# Mutating a nanobody against DOPA 4,5-dioxygenase

The target is DOPA 4,5-dioxygenase from Novosphingobium, possibly just one domain of it, and the site is a helical patch on its surface.

Target sequence: MSLFRDYHAHVYFDPHEAGEAERLCLSMRDALGVAMGRVHSRPVGPHPRGSCQMTIPADRLSEALPWMMVHRGNFTVFCHGNSGNDLADHTAHVMWLGDSERLNLDQFRPN

Starting nanobody (VHH): DVQLQASGGGSVQAGGSLRLSCVASQNIASFLGMGWYRQVPGSQRERVALIVLQVIMYAGSVEGRFTISRDNAKNSIYLQMNNLKPEDSAVYYCRAFDFKAYWGQGTQVTVSS

A model of the two together, with the target as the first chain:
């Protein structure tokens, strides 16, 4: 029984890196068959920089994690599980490839 | 540039065994992962067995019956398929991936009841 339905991996990049980040994500999609989101050149949601989301089915993490470790280069990748609890998923259920960064969590806190 | 040659398919009665082989055109130690997938007409390819680095994984439907192995000296991976069932009938493909994925030509496995 899996706690997480799936995982998100967000590749973070600065504006001048957007092309390389997109190529990394496209290669991950093509190599592993995982879904690729839009390339956001500016911060959206909780993310501190430009980002591109990869959606990794729960049974594909064992392929995706080694792939990212070997191929991410200098890109920071924020990976988290999706449990249905958005705040926990962005605080406790997280893994950082590279240095961690500060997220904007205001959208996940109760009013 | 990377070529994978799969072989060893054929017809067998239920309960029988087959061994699939996949030979790569270059050193398989350079791949992040290699494995076997299968496809029946009208369905998506499904993962059967996969080696990623040193970790081996199987589909639940074949666990205990199928064994994947790797021989780096022969640039090959194998799939030993025991106690075959009619539902194992499919085209079997080998796959290797690193930054990109490469697929072999399929080899047909047909299991008659």
């Amino acid at each position: 029984m899996s706690l997480f339905r799936d995982y998100h991996a967000h590749v973070y990049f600065d504006p001048h890196e957007a092309g390389e980040a997109e190529r990394l994500c496209l290669s991950m999609r093509d190599a592993l068959g995982v879904a690729m989101g839009r390339v956001h050149s500016r911060p959206v949601g909780p993310h501190p920089r430009g980002s591109c989301q990869m959606t990794i089915p729960a049974d594909r993490l064992s392929e995706a994690l080694p792939w990212m470790m070997v191929h991410r280069g200098n890109f920071t990748v924020f990976c988290h599980g999706n449990s249905g609890n958005d705040l926990a998923d962005h605080t406790a259920h997280v893994m950082w490839l590279g240095d961690s960064e500060r997220l904007n969590l205001d959208q996940f806190r109760p009013n | 540039d990377v070529q994978l040659q799969a072989s060893g398919g054929g017809s067998v009665q239920a309960g029988g065994s087959l061994r699939l082989s996949c030979v790569a055109s270059q050193n398989i130690a350079s791949f992040l992962g290699m494995g076997w997938y299968r496809q029946v007409p009208g369905s998506q390819r499904e993962r059967v067995a996969l080696i990623v680095l040193q970790v081996i994984m199987y589909a639940g439907s074949v666990e205990g019956r199928f064994t994947i192995s790797r021989d780096n000296a022969k640039n090959s991976i194998y799939l030993q398929m025991n106690n075959l069932k009619p539902e194992d009938s499919a085209v079997y493909y080998c796959r290797a991936f690193d930054f990109k994925a490469y697929w072999g030509q399929g080899t047909q496995v047909t299991v008659s009841s």

Numbering runs sequentially along each chain, without an antibody scheme. The site comprises target Ser27, Asp30, Ala31 and Leu32, together with Asp59, Arg60, Ser62, Glu63, Pro66, Trp67, Val70 and His71. The nanobody meets it with all three CDR loops and framework residue Arg47.

All structures and binding effects here are computed, not measured. Each trial mutates the binder and is compared with the best design so far, initially the starting nanobody.

## p.Arg95Phe + p.Phe99Arg

What happens when an arginine and a phenylalanine trade places in CDR3?

Computed binding goes down, and the model cannot place the variant reliably. Arg95 normally forms a salt bridge with target Glu63 and a hydrogen bond to the Ala31 backbone, both beyond phenylalanine's reach. The other mutation puts a charge where Phe99 rests against target Ser27, Trp67 and His71. Either could be responsible.

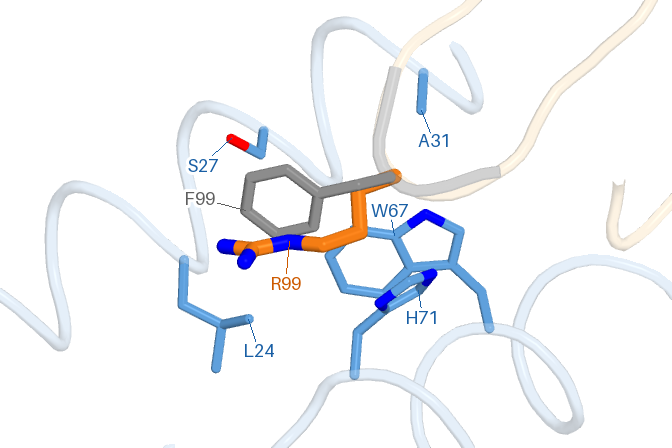
p.Phe99Arg, overlaid on the earlier pose near target Ser27, Trp67 and His71, with the old side chain gray, the new one orange and target residues blue. The close-ups each come from a single predicted structure, whose polar contacts are dashed; the text goes by what most predictions agree on, which may be fewer bonds.

## p.Val52Ile + p.Phe97Gln

How does a larger side chain in CDR2 combine with a polar one in CDR3?

The variant is predicted to bind far more weakly, with no dependable structure. Val52 lies against target Glu63 and Pro66, and Phe97 against target Leu32, Glu63 and Trp67. Glutamine may suit that largely nonpolar surface poorly, or isoleucine may crowd its neighbours.

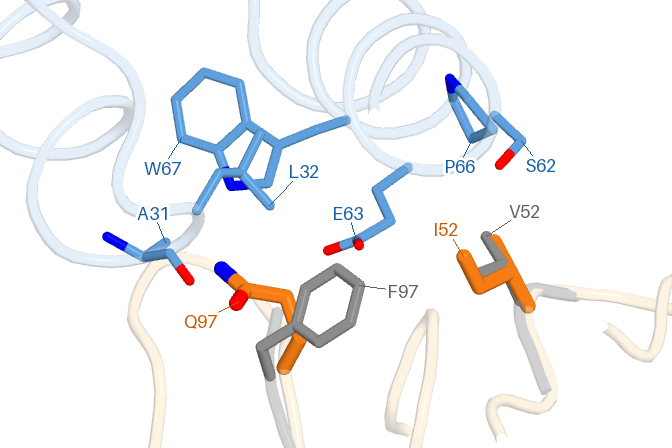
p.Val52Ile + p.Phe97Gln, overlaid on the earlier pose near target Leu32, Glu63, Pro66 and Trp67.

## p.Leu32His

What does histidine do at position 32 of CDR1?

By the model, this design is much less likely to bind, and its placement is uncertain. Binder Leu32 nestles against target Pro66 and Trp67, where a rigid, polar ring probably fits less well.

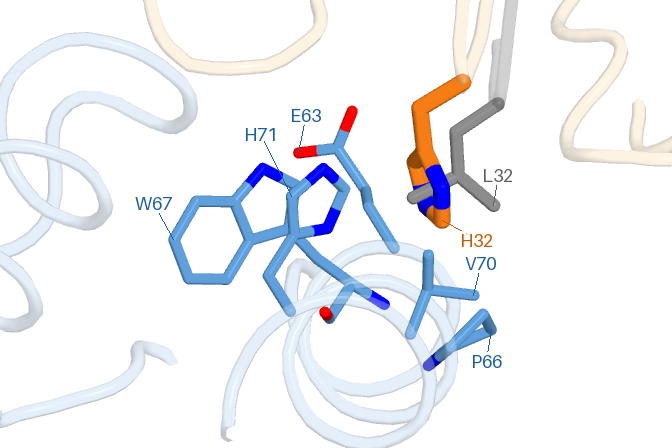
p.Leu32His beside target Pro66, Trp67, Val70 and His71.

## p.Leu32Thr

And threonine at the same position?

Computed binding stays about level, so leucine remains. Thr32 gives up target Pro66, keeps Trp67 and hydrogen-bonds to His71. Elsewhere, binder Asp98 loses its bond to His71 and Phe99 leaves Trp67, while Leu53 gains contact with target Val70, and Lys100 and Ala101 with Asp30. Gains and losses seem to cancel.

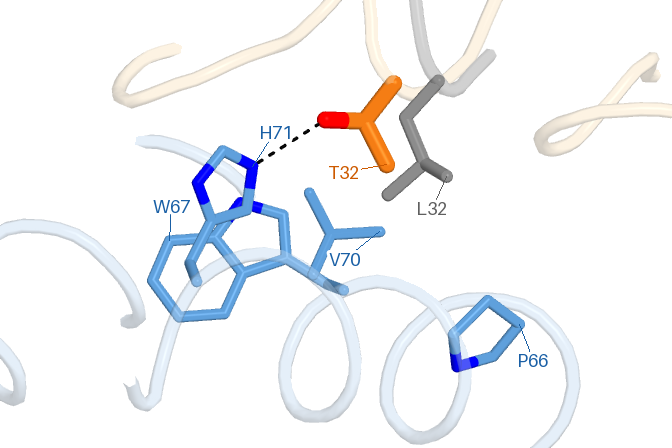
p.Leu32Thr beside target Pro66, Trp67, Val70 and His71.

## p.Leu32Trp + p.Phe99Gln

What comes of adding a ring in CDR1 and removing one in CDR3?

Predicted binding falls sharply, and no trustworthy complex emerges. Both original residues touch target Trp67. Tryptophan may be too bulky at position 32, and glutamine offers less nonpolar surface at 99, but their effects cannot be separated.

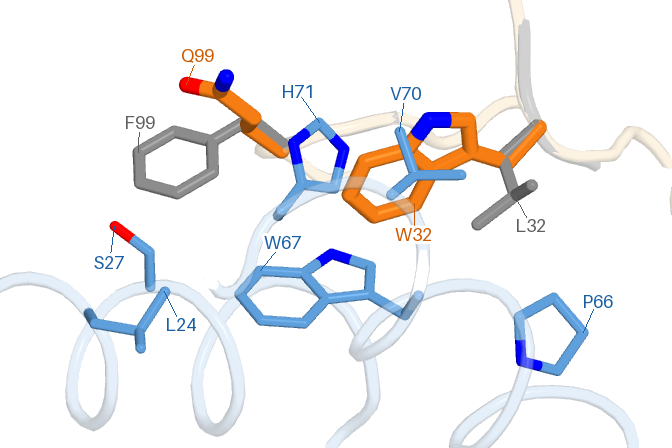
p.Leu32Trp + p.Phe99Gln, overlaid on the earlier pose near target Pro66, Trp67 and His71.

## p.Ala29Glu + p.Met57Glu

How do new glutamates in CDR1 and CDR2 fare?

The design is predicted to bind more tightly and becomes the best design so far. Met57 merely leans on target Ser62, whereas Glu57 hydrogen-bonds to it, a natural pairing of carboxylate and hydroxyl. Position 29 has no lasting contact before or after. The new bond is a plausible cause, though Glu29 may contribute.

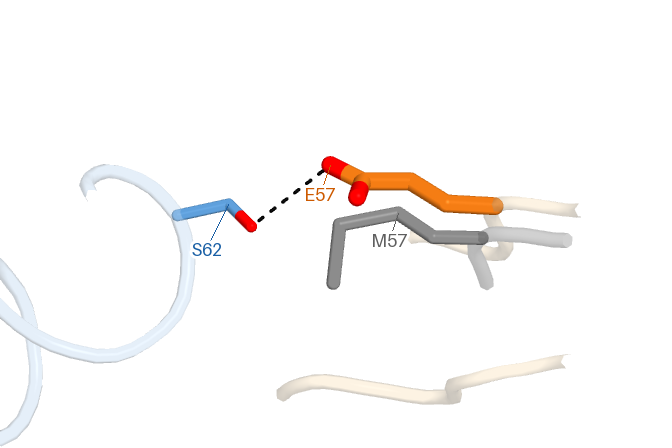
p.Met57Glu beside target Ser62.

## p.Leu50Ala + p.Asp98Met

What follows from shortening a CDR2 leucine and removing a CDR3 charge?

Computed binding drops steeply, leaving the arrangement unresolved. Alanine has little to replace Leu50's packing against target Glu63. Asp98 hydrogen-bonds to target His71 and, through its backbone, to Trp67; methionine is a poor substitute for its carboxylate.

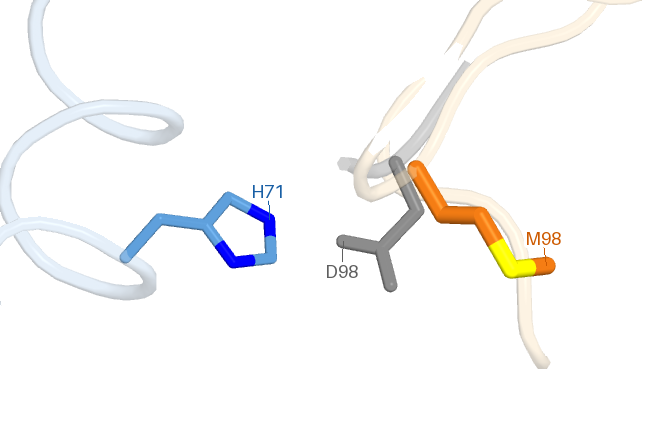
p.Asp98Met beside target His71.

## p.Phe97Trp

What is the effect of a larger aromatic ring at position 97 of CDR3?

The model rates this variant far less likely to bind and finds no convincing placement. Phe97 sits against target Leu32 and Glu63, and the space there is probably too tight for tryptophan's double ring.

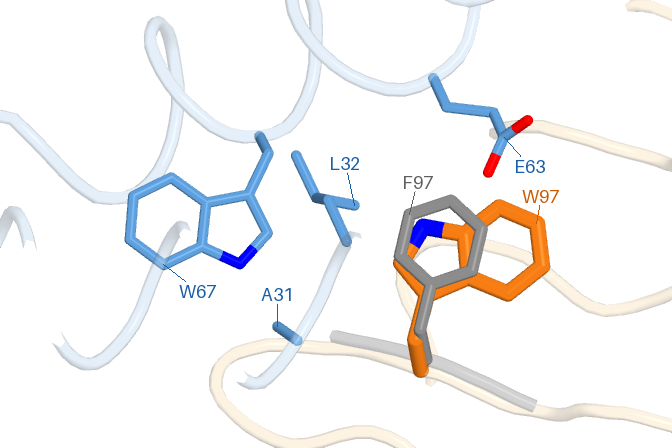
p.Phe97Trp among target Ala31, Leu32, Glu63 and Trp67.

## p.Val55Leu + p.Phe99Leu

How does the design respond to new leucines in CDR2 and CDR3?

Computed binding goes up, and both mutations are carried forward. Position 55 has no persistent contact in either form. Leu99 keeps Phe99's packing on target His71 but loses Ser27, Trp67 and the backbone hydrogen bond to His71. The contacts do not explain the gain, and neither mutation can take sole credit.

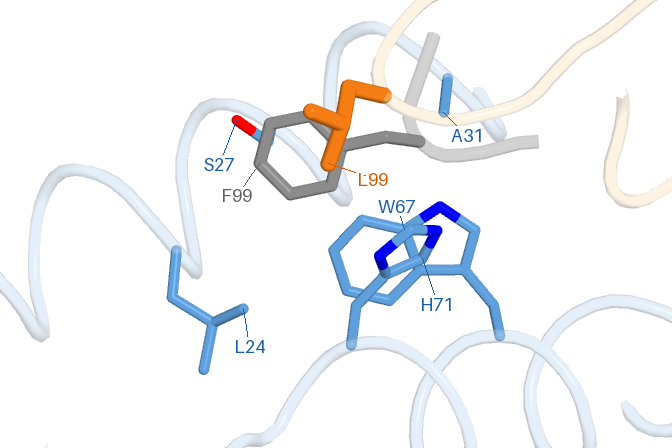
p.Phe99Leu near target Ser27, Trp67 and His71.

## p.Glu57Gln + p.Asp98Glu

What about two conservative substitutions, in CDR2 and CDR3?

This pair is predicted to bind much more weakly, with no reliable pose. Gln57 could still hydrogen-bond to target Ser62 but lacks the charge, while Glu98 keeps the charge facing His71 but is longer. Charge at 57, reach at 98, or both may matter.

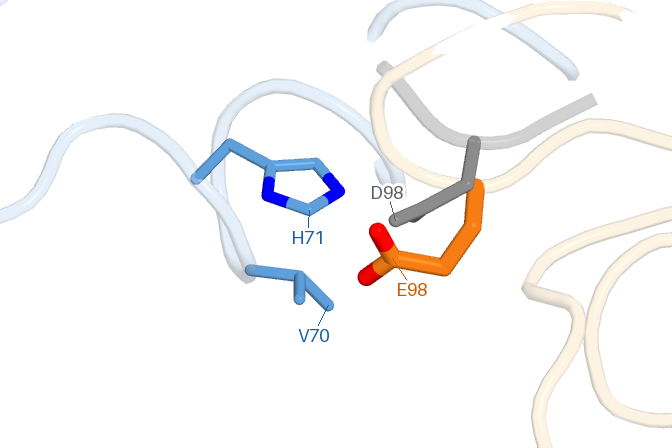
p.Asp98Glu beside target Val70 and His71.

## p.Glu57Tyr + p.Asp98Ser

What if both acids become hydroxyl-bearing residues?

The design is far less likely to bind, by the model, which cannot settle on a complex. Tyrosine is much bulkier than the glutamate bonded to target Ser62, and serine may be too short to reach His71.

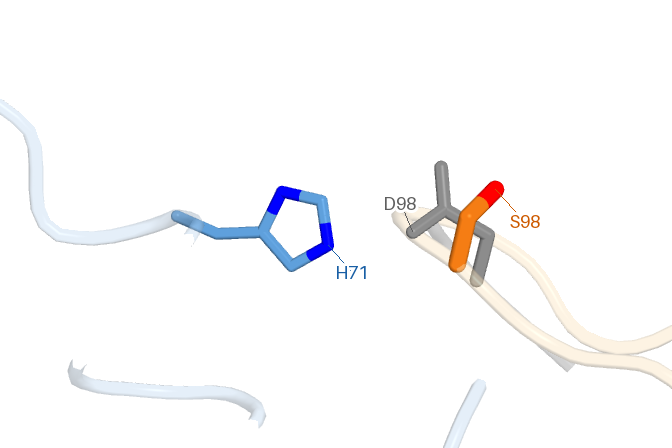
p.Asp98Ser beside target His71.

## p.Leu53Val + p.Phe97Leu

How do smaller hydrophobic residues in CDR2 and CDR3 compare?

Computed binding goes down. Val53 loses Leu53's faint touch on target Pro66. Leu97 keeps the ring's partners, target Leu32, Glu63 and Trp67, and adds Ala31. Binder Leu99 gains contacts with Trp67 and His71, and binder Arg47 and Arg95 no longer sit near the like-charged target Arg60. These changes look mostly helpful, so they leave the decline unexplained.

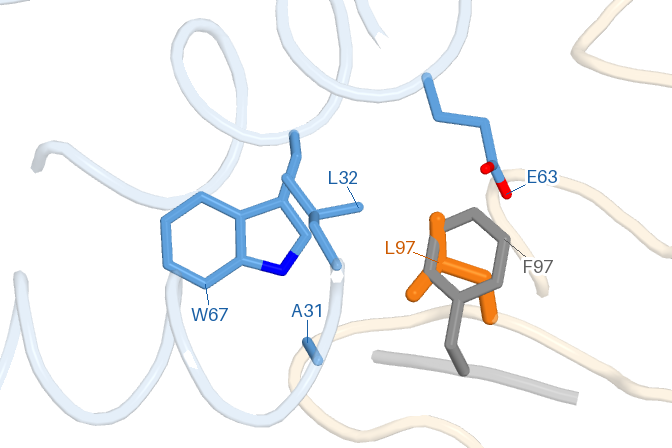
p.Phe97Leu among target Ala31, Leu32, Glu63 and Trp67.

## p.Gln54Asp

What does an aspartate at position 54 of CDR2 do?

The variant is predicted to bind more tightly and is now the best design so far. Neither glutamine nor aspartate holds a contact with the target, so the cause may be indirect, perhaps loop shape or overall charge.

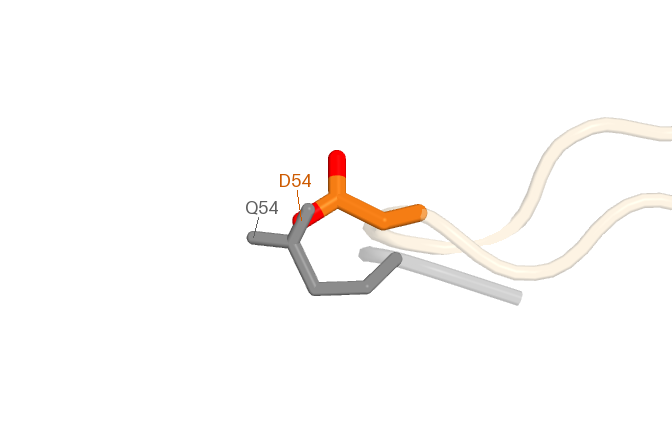
p.Gln54Asp, with no target residue close enough to draw.

## p.Leu50Asp

And an aspartate at position 50 of the same loop?

Predicted binding weakens greatly. Leu50 packs against target Glu63, which would probably repel another acid. The nanobody adopts a different pose, with Asp50 forming a salt bridge to target Arg109, outside the original site.

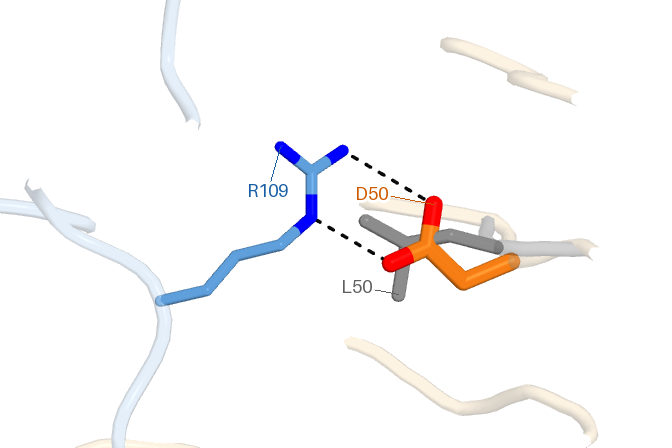
p.Leu50Asp beside target Arg109, with the old binder overlaid on the new pose.

## p.Leu32Tyr + p.Glu57Leu

How does tyrosine in CDR1 pair with leucine in CDR2?

Computed binding goes far down. Binder Leu32 now lies against target Trp67 and Val70; Tyr32 instead packs against Glu63, Pro66 and Trp67 and hydrogen-bonds to the Glu63 and Trp67 backbone. However, binder Val52 loses Pro66 and Phe97 loses Trp67, suggesting that the ring displaces them. Leu57 also touches target Ser62 without glutamate's hydrogen bond.

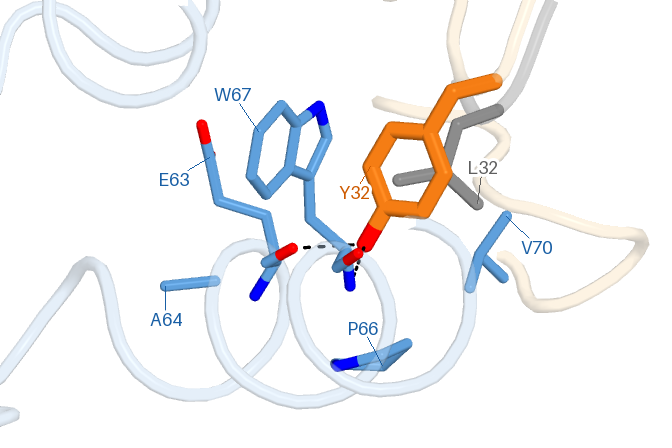
p.Leu32Tyr among target Glu63, Pro66, Trp67 and Val70.

## p.Leu32Lys

What does a positive charge do at position 32 of CDR1?

By the model, binding becomes much less likely, and the pose is in doubt. Lysine brings a long, charged side chain to target Trp67 and Val70, which probably favor something compact and neutral.

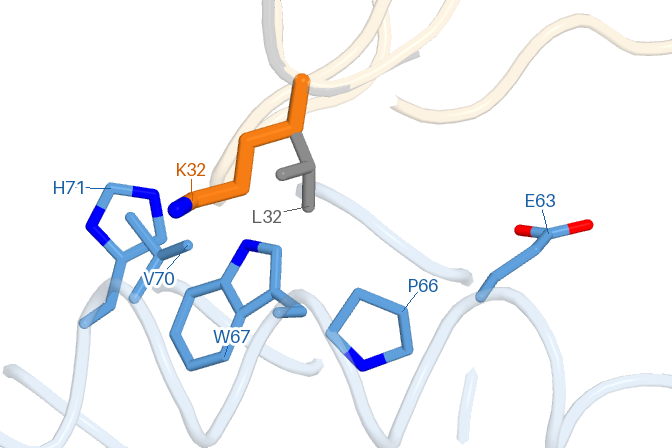
p.Leu32Lys, overlaid on the earlier pose near target Glu63, Trp67 and Val70.

## p.Leu99Val + p.Lys100Asn

What results from shortening two neighbours in CDR3?

The variant is predicted to bind far more weakly and yields no credible structure. Valine may not reach target His71 as Leu99 does. Lys100 only grazes target Asp30 and Ala31, but asparagine removes any attraction between its charge and Asp30.

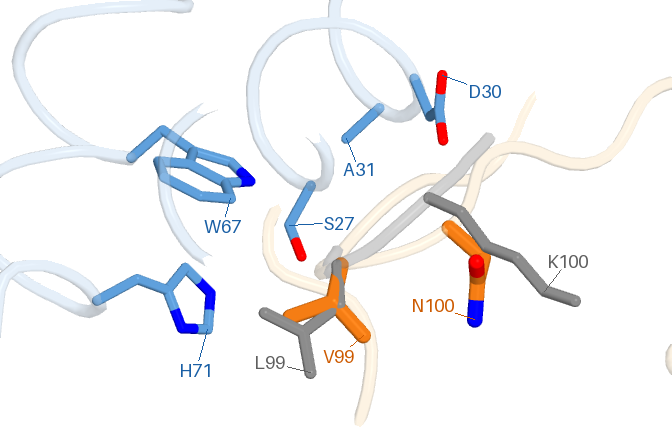
p.Leu99Val + p.Lys100Asn near target Asp30, Ala31, Trp67 and His71.

## p.Leu50Phe + p.Leu99Ile

What if a CDR2 leucine becomes aromatic and a CDR3 leucine changes its branching?

Computed binding falls a long way. Phe50 still packs against target Glu63, Ile99 adds Ser27 and Trp67 to its His71 contact, and binder Leu53 gains Pro66. The contacts do not account for the loss, though strain from either new shape is possible.

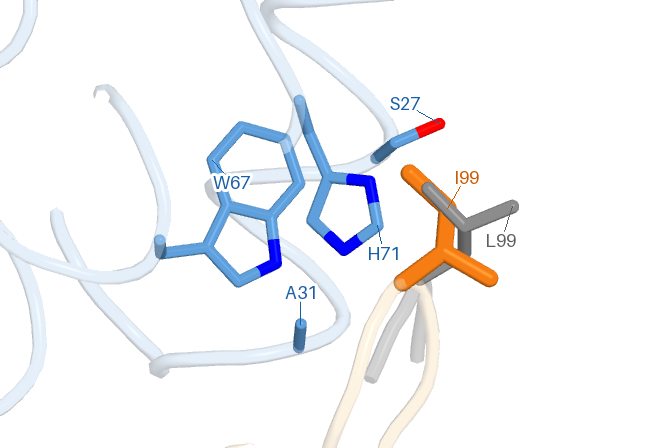
p.Leu99Ile near target Ser27, Trp67 and His71.

## The final design

The best design overall carries p.Ala29Glu + p.Gln54Asp + p.Val55Leu + p.Met57Glu + p.Phe99Leu. It is predicted to bind far more tightly than the starting nanobody, with a confidently modelled interface.

Final sequence: DVQLQASGGGSVQAGGSLRLSCVASQNIESFLGMGWYRQVPGSQRERVALIVLDLIEYAGSVEGRFTISRDNAKNSIYLQMNNLKPEDSAVYYCRAFDLKAYWGQGTQVTVSS

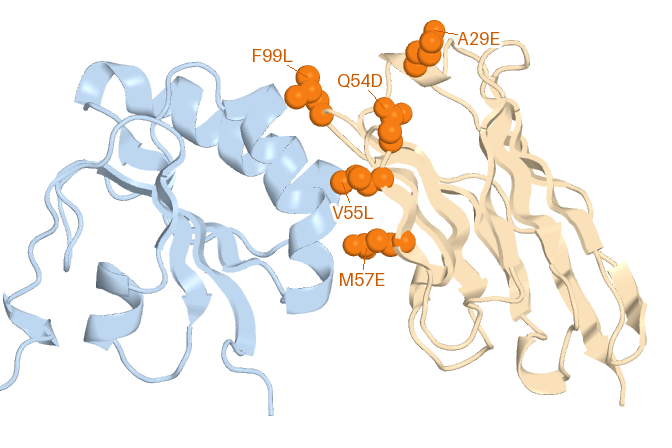
The final complex, with the target pale blue, the binder pale orange and side chains that differ from the start as orange spheres.

## What does this target want from a binder?

The predictions favor closely fitted hydrophobic side chains: binder Leu32 against target Trp67 and Val70, Leu50 and Val52 against Glu63, Phe97 against target Leu32, Glu63 and Trp67, and Leu99 against His71. Threonine serves about as well at binder position 32.

Around these, the favored design pairs binder Arg47 and Arg95 with target Glu63, Glu57 with Ser62, and Asp98 with His71, while Ala101 forms a backbone hydrogen bond with Asp30. Arg47 and Ala101 are untested, and positions 57, 95, 98 and 99 change only in paired mutations, so their individual needs are less certain. Away from direct contact, Asp54 improves predicted binding on its own.

The clearest things to avoid are histidine or lysine at binder position 32, aspartate at 50 and tryptophan at 97. Paired trials also argue against large rings at 32 and against replacing Asp98. Extra contacts alone are a poor guide, since several variants gain them and are still predicted to bind more weakly.